# Design review: a nanobody against bacterial hypoxanthine phosphoribosyltransferase

Target, bacterial hypoxanthine phosphoribosyltransferase: MTGFDFATEVISAEDLASRVAELGAAISEDYRGRDPVFVVVLKGSFPFAADLVRHVDFPAEVDFMLLNRFGEGGRVGIAMDLSVPVFDRDVIIVEDVIDTGLTLKVLLRMMRDRGAASVATVALFDKIRRRIADVAIDYRGFEVGDEYLVGYGLDWKGLYRNLPSVWAFLDHDAFVHDPGILADALWG

Starting nanobody, numbered sequentially along the chain: EVQLVESGGGLVQAGGSLRLSCAASGFTTDDYVGTWYRQAPGKEREWVAAIKNPERPGYADSVKGRFTISRDNSKNTVYLQMNSLKPEDTAVYYCNVSLKDSGGLTLHYWGQGTQVTVSS

This is the structural model for those sequences.
């Protein structure tokens, strides 16, 4: 196990690639002949989505959404909306991490309100112990614990999205004090 | 081949009404989805309303109760009736038509847009 006293690698690049291929195959089997649209929720999902859709073995439409949070209002806003309509489409939401499920609940309602014929979710990481909202994940990559994760799109203060594997924080305060601590250890 | 022409935009006072039209040509099926989007200056494009044949219209929360999407299959035209207009409705309104090709893939076609300006 690769690691430091402040962080450890928890999912290797090889394990990520293997699991993403399995998810792509499962989606391909279930959606063959249906013409789905993948709705990728940026920014953290970008490496997962890029790898996932290349395992879908038929032509598929891919579109992107960037959300922002309204801190005081507690509402989810749209910073960049989909470029194509989802009305009467089979929608597959692509997320990196589902924890409370509150954002996913808003997205599911939004897709249904826009008239999607069906809405499913693929999530790379499921923090099921943190779940508050009553939402289902149709395709789950890994069930993970409560530790903060970085790598493969996941970030801390904008750092680490480009790590090829996933690392868990062992000493969260070390990262609060020195956000670049892992970067210095890996690239320093 | 497929062409969409929006019309009906213009300048209107707050509280007024406009009816936008999106005339479609270059296909013969009624099996398509008509959608209106809008884009205000300095903002991202925003979904407004959608309808399919047979209809089940959908609306963004910001326009629900004020706007009505409809279509006339005999004219191959999608309409957006906009009532109780507000200054924040000021935008270029774009029509989209989505239909499937012979291989089952969804293709999207866009009009050039029509300006709606709501003055206070």
């Amino acid at each position: 196990m690769t690691g430091f006293d402040f962080a450890t690698e928890v999912i290797s690049a090889e394990d990520l690639a293997s699991r993403v291929a399995e998810l792509g195959a499962a989606i391909s089997e279930d959606y063959r002949g249906r013409d789905p649209v993948f709705v990728v929720v940026l920014k953290g999902s970008f490496p997962f989505a890029a790898d996932l859709v290349r395992h879908v073995d038929f032509p598929a439409e891919v579109d992107f959404m960037l959300l922002n949070r309204f801190g005081e209002g507690g509402r989810v806003g749209i910073a960049m909306d989909l470029s194509v309509p989802v009305f009467d489409r089979d929608v597959i939401i692509v997320e990196d991490v589902i924890d409370t499920g509150l954002t996913l609940k808003v997205l599911l309602r939004m897709m249904r309100d826009r008239g999607a014929a069906s809405v499913a979710t693929v999530a790379l990481f499921d923090k099921i112990r943190r779940r508050i909202a009553d939402v289902a994940i149709d395709y789950r990559g890994f069930e993970v614990g409560d530790e903060y994760l970085v790598g493969y799109g996941l970030d801390w203060k904008g750092l680490y999205r480009n790590l090829p594997s996933v690392w868990a924080f062992l000493d969260h305060d070390a990262f609060v004090h020195d956000p670049g601590i892992l970067a210095d250890a890996l690239w320093g | 081949e497929v062409q969409l022409v929006e019309s009906g935009g213009g300048l209107v006072q707050a509280g007024g009404s406009l009816r936008l039209s999106c005339a479609a040509s270059g296909f013969t099926t009624d099996d398509y989805v008509g959608t209106w989007y809008r884009q205000a200056p300095g903002k991202e494009r925003e979904w407004v309303a959608a309808i399919k044949n047979p209809e089940r219209p959908g609306y963004a929360d910001s326009v629900k109760g004020r706007f009505t999407i409809s279509r006339d299959n005999s004219k191959n035209t999608v309409y957006l009736q906009m009532n109780s207009l507000k200054p924040e409705d000021t935008a270029v309104y774009y029509c989209n038509v989505s239909l499937k090709d012979s291989g089952g893939l969804t293709l999207h076609y866009w009009g050039q847009g029509t300006q709606v300006t709501v003055s206070s």

All structures here are predicted, and every outcome comes from scoring their interfaces, not from measurement.

## 1. K52→Y and L105→E

The first variant combines K52→Y in the binder's CDR2 with L105→E in CDR3, and its predicted affinity is far lower than that of the starting design. In that parent, K52 forms a salt bridge with target D88 and lies against target F87, while L105 rests on target P59.

The variant cannot be placed reliably on the target, so its contacts are unknown. Losing the salt bridge or putting a charge on a nonpolar contact could each be costly, but the two effects cannot be separated.

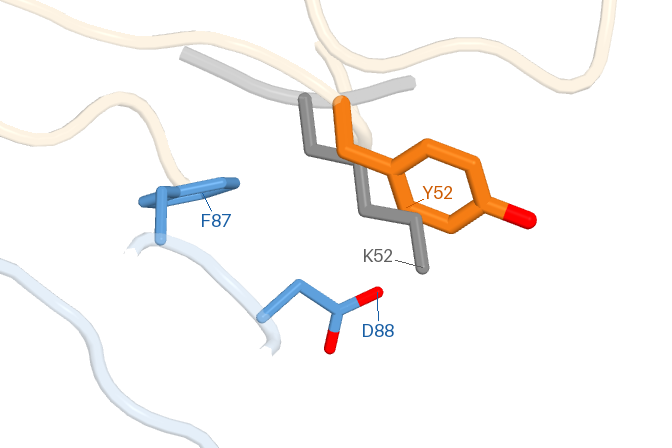
K52→Y beside target F87 and D88, with the old side chain in gray, the new one in orange and target residues in blue. Only one of the repeated predictions is pictured each time, with dashes for its possible hydrogen bonds; only those that persist from model to model count as bonds in the text.

## 2. V33→D

V33→D in CDR1 brings a large predicted loss. The parent's valine sits against the ring of target F87, whereas the aspartate variant has no dependable binding pose. A likely reason is that a carboxylate here would have to shed water beside a nonpolar ring, with the like charge of target D88 nearby.

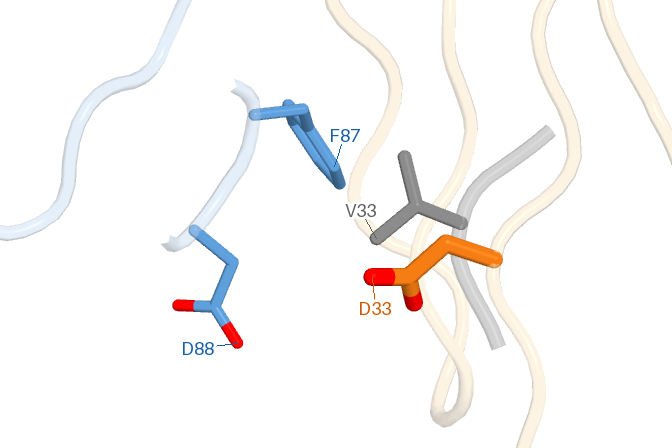
V33→D shown with target F87 and D88.

## 3. P57→I

With P57→I in CDR2, the variant outperforms the parent in silico. Proline makes no consistent contact with the target, and isoleucine only grazes target F87, while binder K52 stops packing against that ring. So light a contact hardly explains the gain; removing proline's backbone restraint may let the loop settle more favorably. This variant becomes the parent.

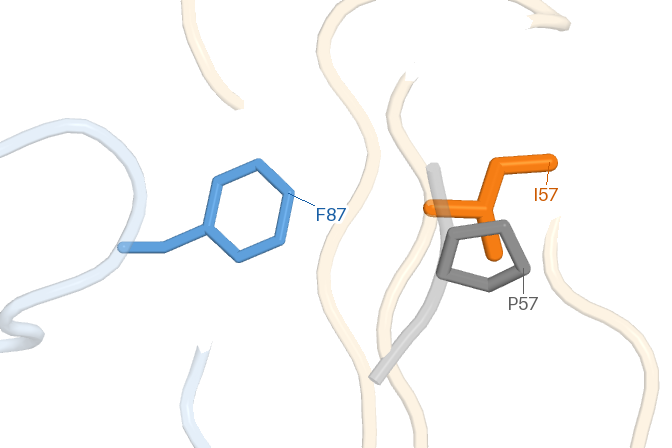
P57→I shown with target F87.

## 4. I57→R and L105→Q

Pairing I57→R in CDR2 with L105→Q in CDR3 leaves predicted affinity about the same. Arginine brushes target F87 as isoleucine does, and glutamine takes over leucine's contact with target P59, plausibly through its methylene groups. The two more polar side chains are tolerated together, but neither is carried forward.

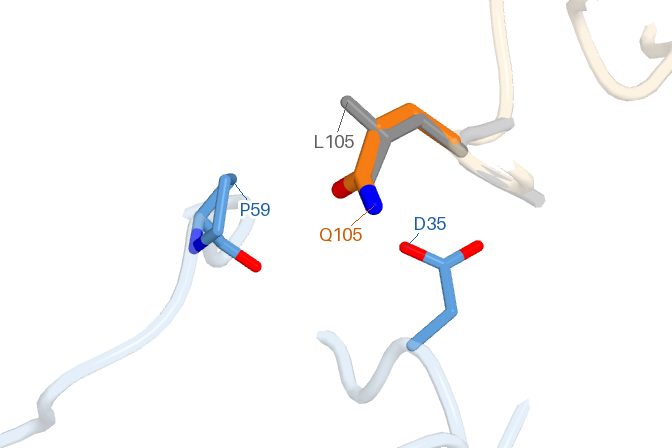
L105→Q shown with target D35 and P59.

## 5. R56→E

The CDR2 charge reversal R56→E is inferior by the score. In the parent, R56 lies along target F87 and forms a salt bridge with target D88. Glutamate keeps the contact with the ring but brings a negative charge close to that aspartate. Since the packing survives, the exchange of attraction for repulsion is the likely cause. R56 stays.

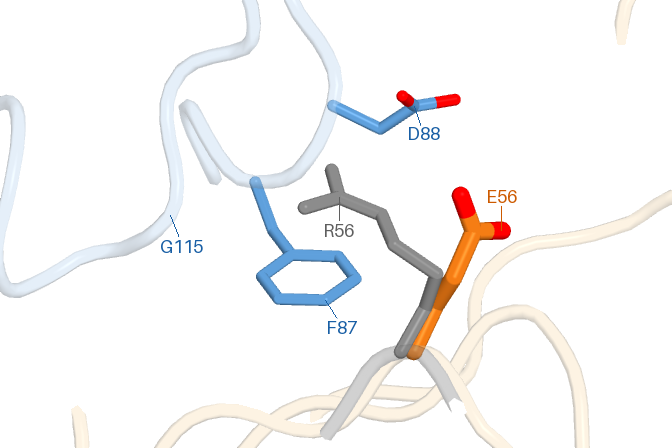
R56→E shown with target F87, D88 and G115.

## 6. I57→T

I57→T scores level with the parent. Threonine, which is smaller and more polar, makes the same glancing contact with target F87. Hydrophobic bulk therefore seems to matter little at this CDR2 position, and the parent keeps its isoleucine.

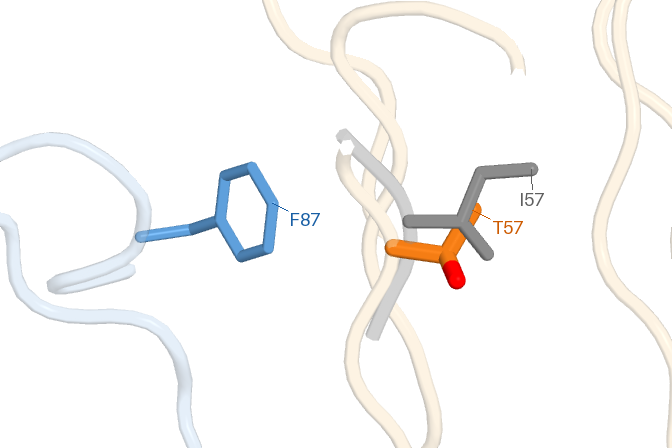
I57→T shown with target F87.

## 7. G104→S

Predicted affinity is lower with G104→S in CDR3. Both glycine and serine only skim target D35, and binder H108 gains packing against target E61, so the contacts do not account for the loss. Glycine may allow a loop conformation that is less comfortable for serine, and it is retained.

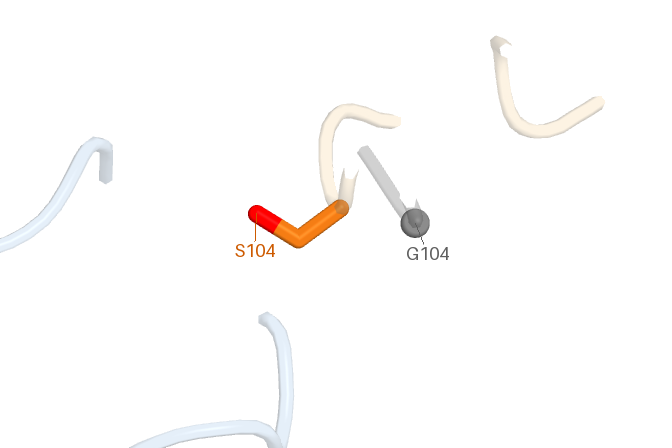
G104→S, with no target residue near enough to be drawn.

## 8. A50→W

A50→W in CDR2 underperforms the parent by a wide margin in silico. Alanine's methyl group sits directly against target F87, and with tryptophan the prediction finds no convincing arrangement of the complex. The indole probably takes up room that the target's ring needs, which would make small size as important here as nonpolar character.

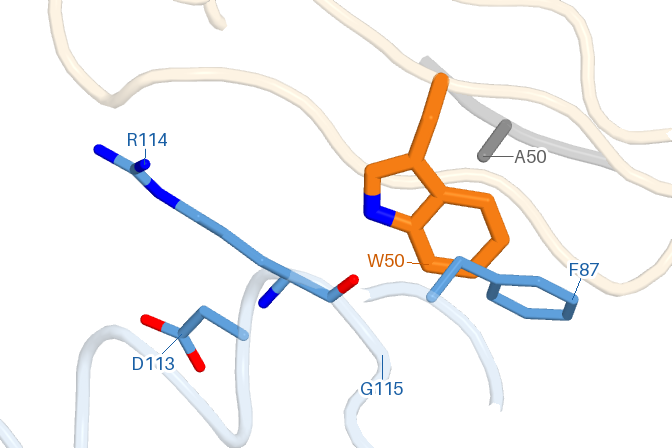
A50→W shown with target F87, D113, R114 and G115.

## 9. Y59→S

Y59→S in CDR2 makes no appreciable difference to the score. Tyrosine has only a marginal contact with target D113, and serine has no persistent partner on the target. The aromatic ring appears to contribute little to the modelled interface. The parent is unchanged.

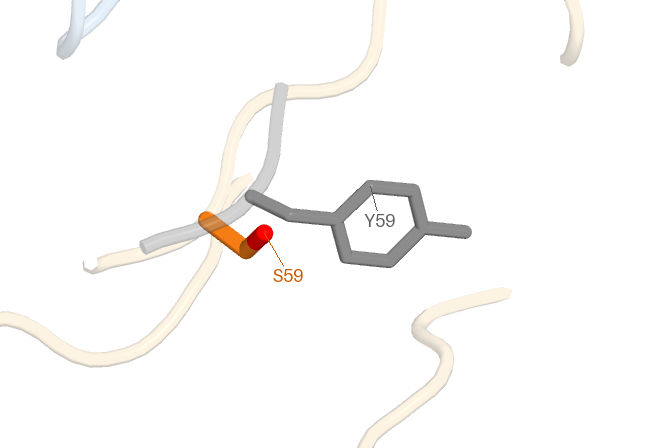
Y59→S, with no target residue within drawing range.

## 10. I57→R

On its own, I57→R yields neither a predicted gain nor a loss, and it is not adopted. Like isoleucine, arginine just reaches target F87. Nonpolar, polar and charged side chains now score alike at position 57, which suggests that the earlier gain owes more to removing proline than to adding isoleucine.

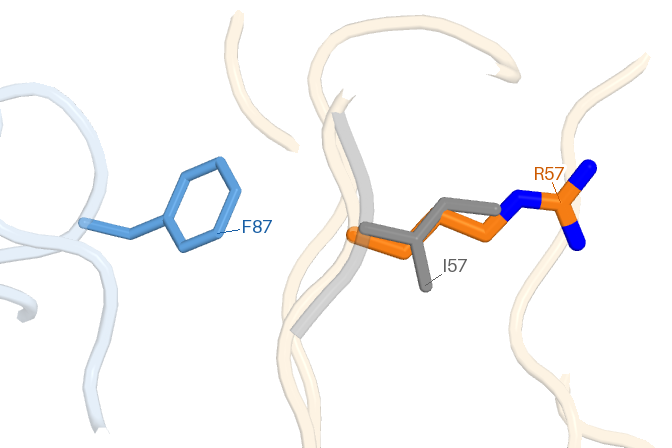
I57→R shown with target F87.

## 11. T35→L and Y59→W

The variant carrying T35→L in CDR1 and Y59→W in CDR2 is superior by the score. Leucine rests on target P85 as threonine does, and tryptophan, like tyrosine, makes only faint contact with target D113. Elsewhere, binder E44 gains a hydrogen bond to the backbone of target D81, binder H108 gains packing against target E61, and binder N96 loses its packing against target P85.

A larger nonpolar side chain at position 35 may suit the proline ring better, but neither substitution is tested alone, so the credit belongs to the pair. Both pass into the new parent.

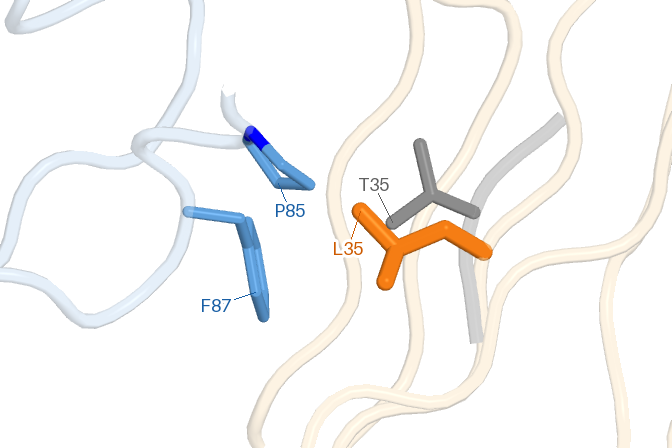
T35→L shown with target P85 and F87.

## 12. D101→T

D101→T in CDR3 gives a predicted gain. Neither residue holds a stable contact with the target, and the hydrogen bond from binder E44 to the backbone of target D81 disappears, so the contacts leave the result unexplained. One possibility is that removing a negative charge helps a loop that faces target D35 and E61. T101 is carried forward.

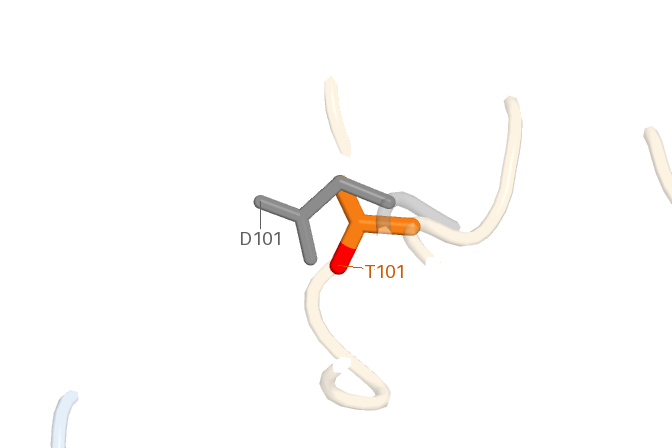
D101→T, with no target residue close enough to appear.

## 13. T106→R

With T106→R in CDR3, the design underperforms the parent in silico. T106 hydrogen-bonds to target D35 through both backbone and side chain, and leans on target R89. Arginine replaces those bonds with a salt bridge to target D35 and touches target E61 and R89, placing two positive charges close together.

Binder K100 also loses its own salt bridge to target D35 and merely packs against it. The likely balance is one salt bridge traded for another, at the price of the hydrogen bonds and some repulsion. T106 stays.

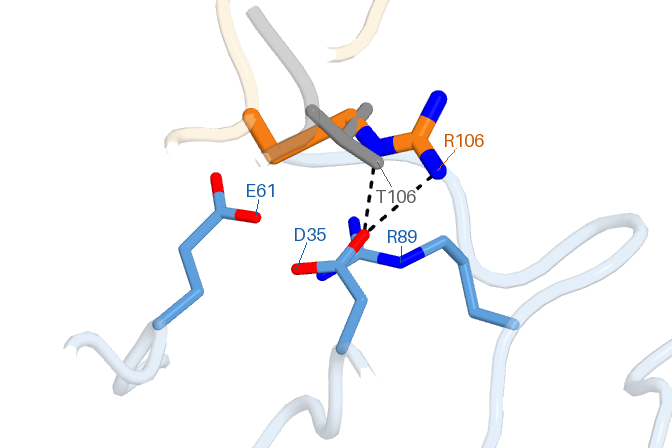
T106→R shown with target D35, E61 and R89.

## 14. V33→I

Predicted affinity is essentially unchanged by V33→I in CDR1. Isoleucine preserves valine's contact with target F87 and extends to target D88. There seems to be room for an extra carbon but no reward for it, so the parent keeps valine.

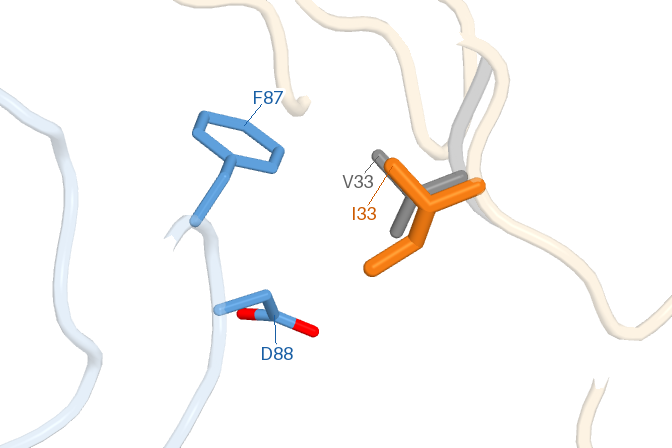
V33→I shown with target F87 and D88.

## 15. N96→K

N96→K, at the base of CDR3, is far inferior by the score. Asparagine sits at the fringe of target P85, whereas lysine presses against it and hydrogen-bonds to the backbone of target S83. However, binder Y37 loses its packing against target P85, and binder K100 loses its salt bridge with target D35.

The unfavorable approach of binder D61 to target D113 also disappears, evidently without making up the difference. The long, charged side chain may shift the binder enough to disturb more valuable contacts.

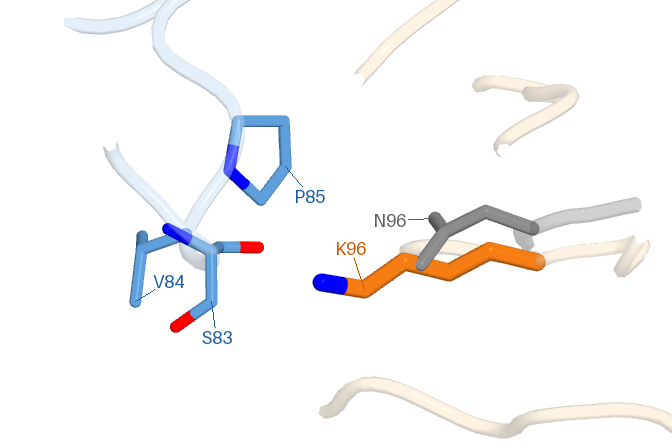
N96→K shown with target S83, V84 and P85.

## 16. V33→N

A large predicted loss follows V33→N in CDR1. Asparagine still meets target F87, and new packing appears between binder W47 and target D113 and between binder K52 and target F87. Since neutral asparagine and charged aspartate both fare badly while isoleucine is tolerated, the problem is probably polarity against the ring, beyond any effect of charge.

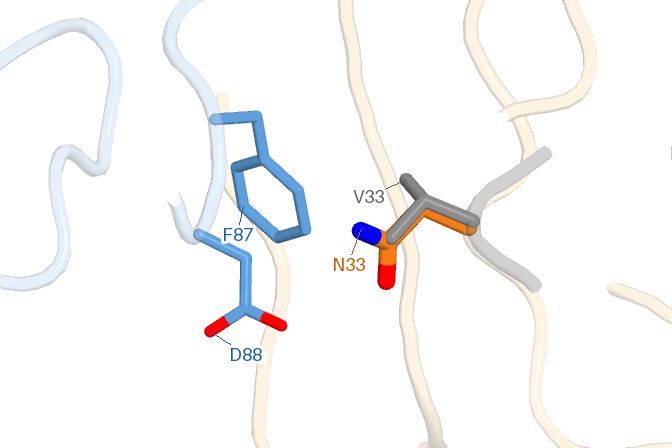
V33→N shown with target F87 and D88.

## 17. L35→Y and R56→K

Together, L35→Y in CDR1 and R56→K in CDR2 leave predicted affinity far lower than the parent's. Tyrosine keeps leucine's contact with target P85, reaches target F87 and hydrogen-bonds to that residue's backbone. Lysine retains arginine's contact with target F87 and its salt bridge with target D88, but lacks the hydrogen bond that R56 makes in this parent to the backbone of target G115.

Crowding by tyrosine, the missing hydrogen bond, or both could be responsible. Neither substitution is kept.

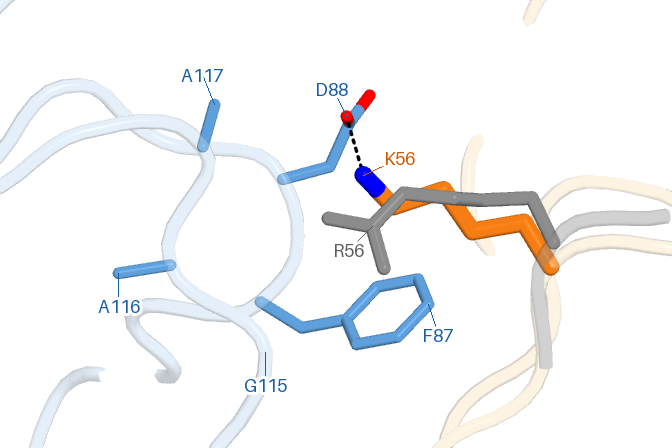
R56→K shown with target F87, D88, G115, A116 and A117.

## The resulting design and what the predictions favor

The best design overall is variant 12: EVQLVESGGGLVQAGGSLRLSCAASGFTTDDYVGLWYRQAPGKEREWVAAIKNPERIGWADSVKGRFTISRDNSKNTVYLQMNSLKPEDTAVYYCNVSLKTSGGLTLHYWGQGTQVTVSS

It carries T35→L, P57→I, Y59→W and D101→T. Its predicted affinity is far higher than that of the starting nanobody, and its interface is modelled with moderate confidence.

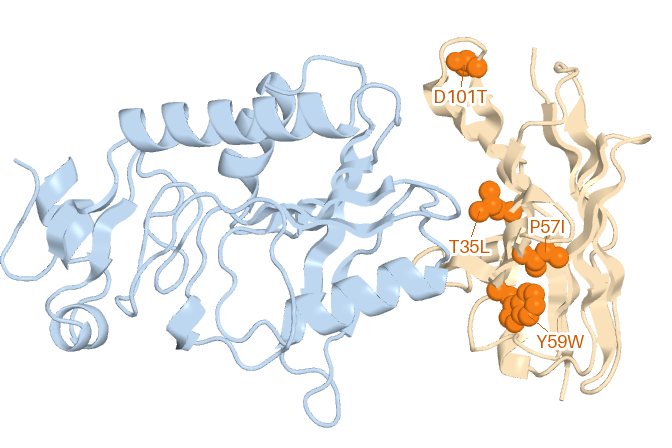
The final complex, with the target in pale blue, the binder in pale orange and side chains that differ from the start as orange spheres.

The predictions favor a close nonpolar fit around target P85 and F87. Against F87, that means valine or isoleucine at binder position 33 and the small alanine at 50. Binder L35 and Y37 cover P85, although leucine's advantage is seen only alongside W59. Binder W47 against target R114, and binder H108 against target E61, V84 and P85, extend the interface but are never varied.

Around this patch, the predictions favor complementary charges and hydrogen bonds. Binder K52 and R56 pair with target D88, and R56 also reaches the backbone of target G115. Target D35 takes a salt bridge from binder K100 and hydrogen bonds from binder T106. In the binder's loops, isoleucine, threonine and arginine all serve at 57, glycine is preferred to serine at 104, and threonine to aspartate at 101.

The binder changes to avoid, by these predictions, are polar residues at 33, a bulky ring at 50, a negative charge at 56, and long positive side chains at 96 or 106. The pairs K52→Y with L105→E and L35→Y with R56→K are also disfavored. Several losing variants add contacts, so a new contact is best weighed against its chemistry and whatever it displaces.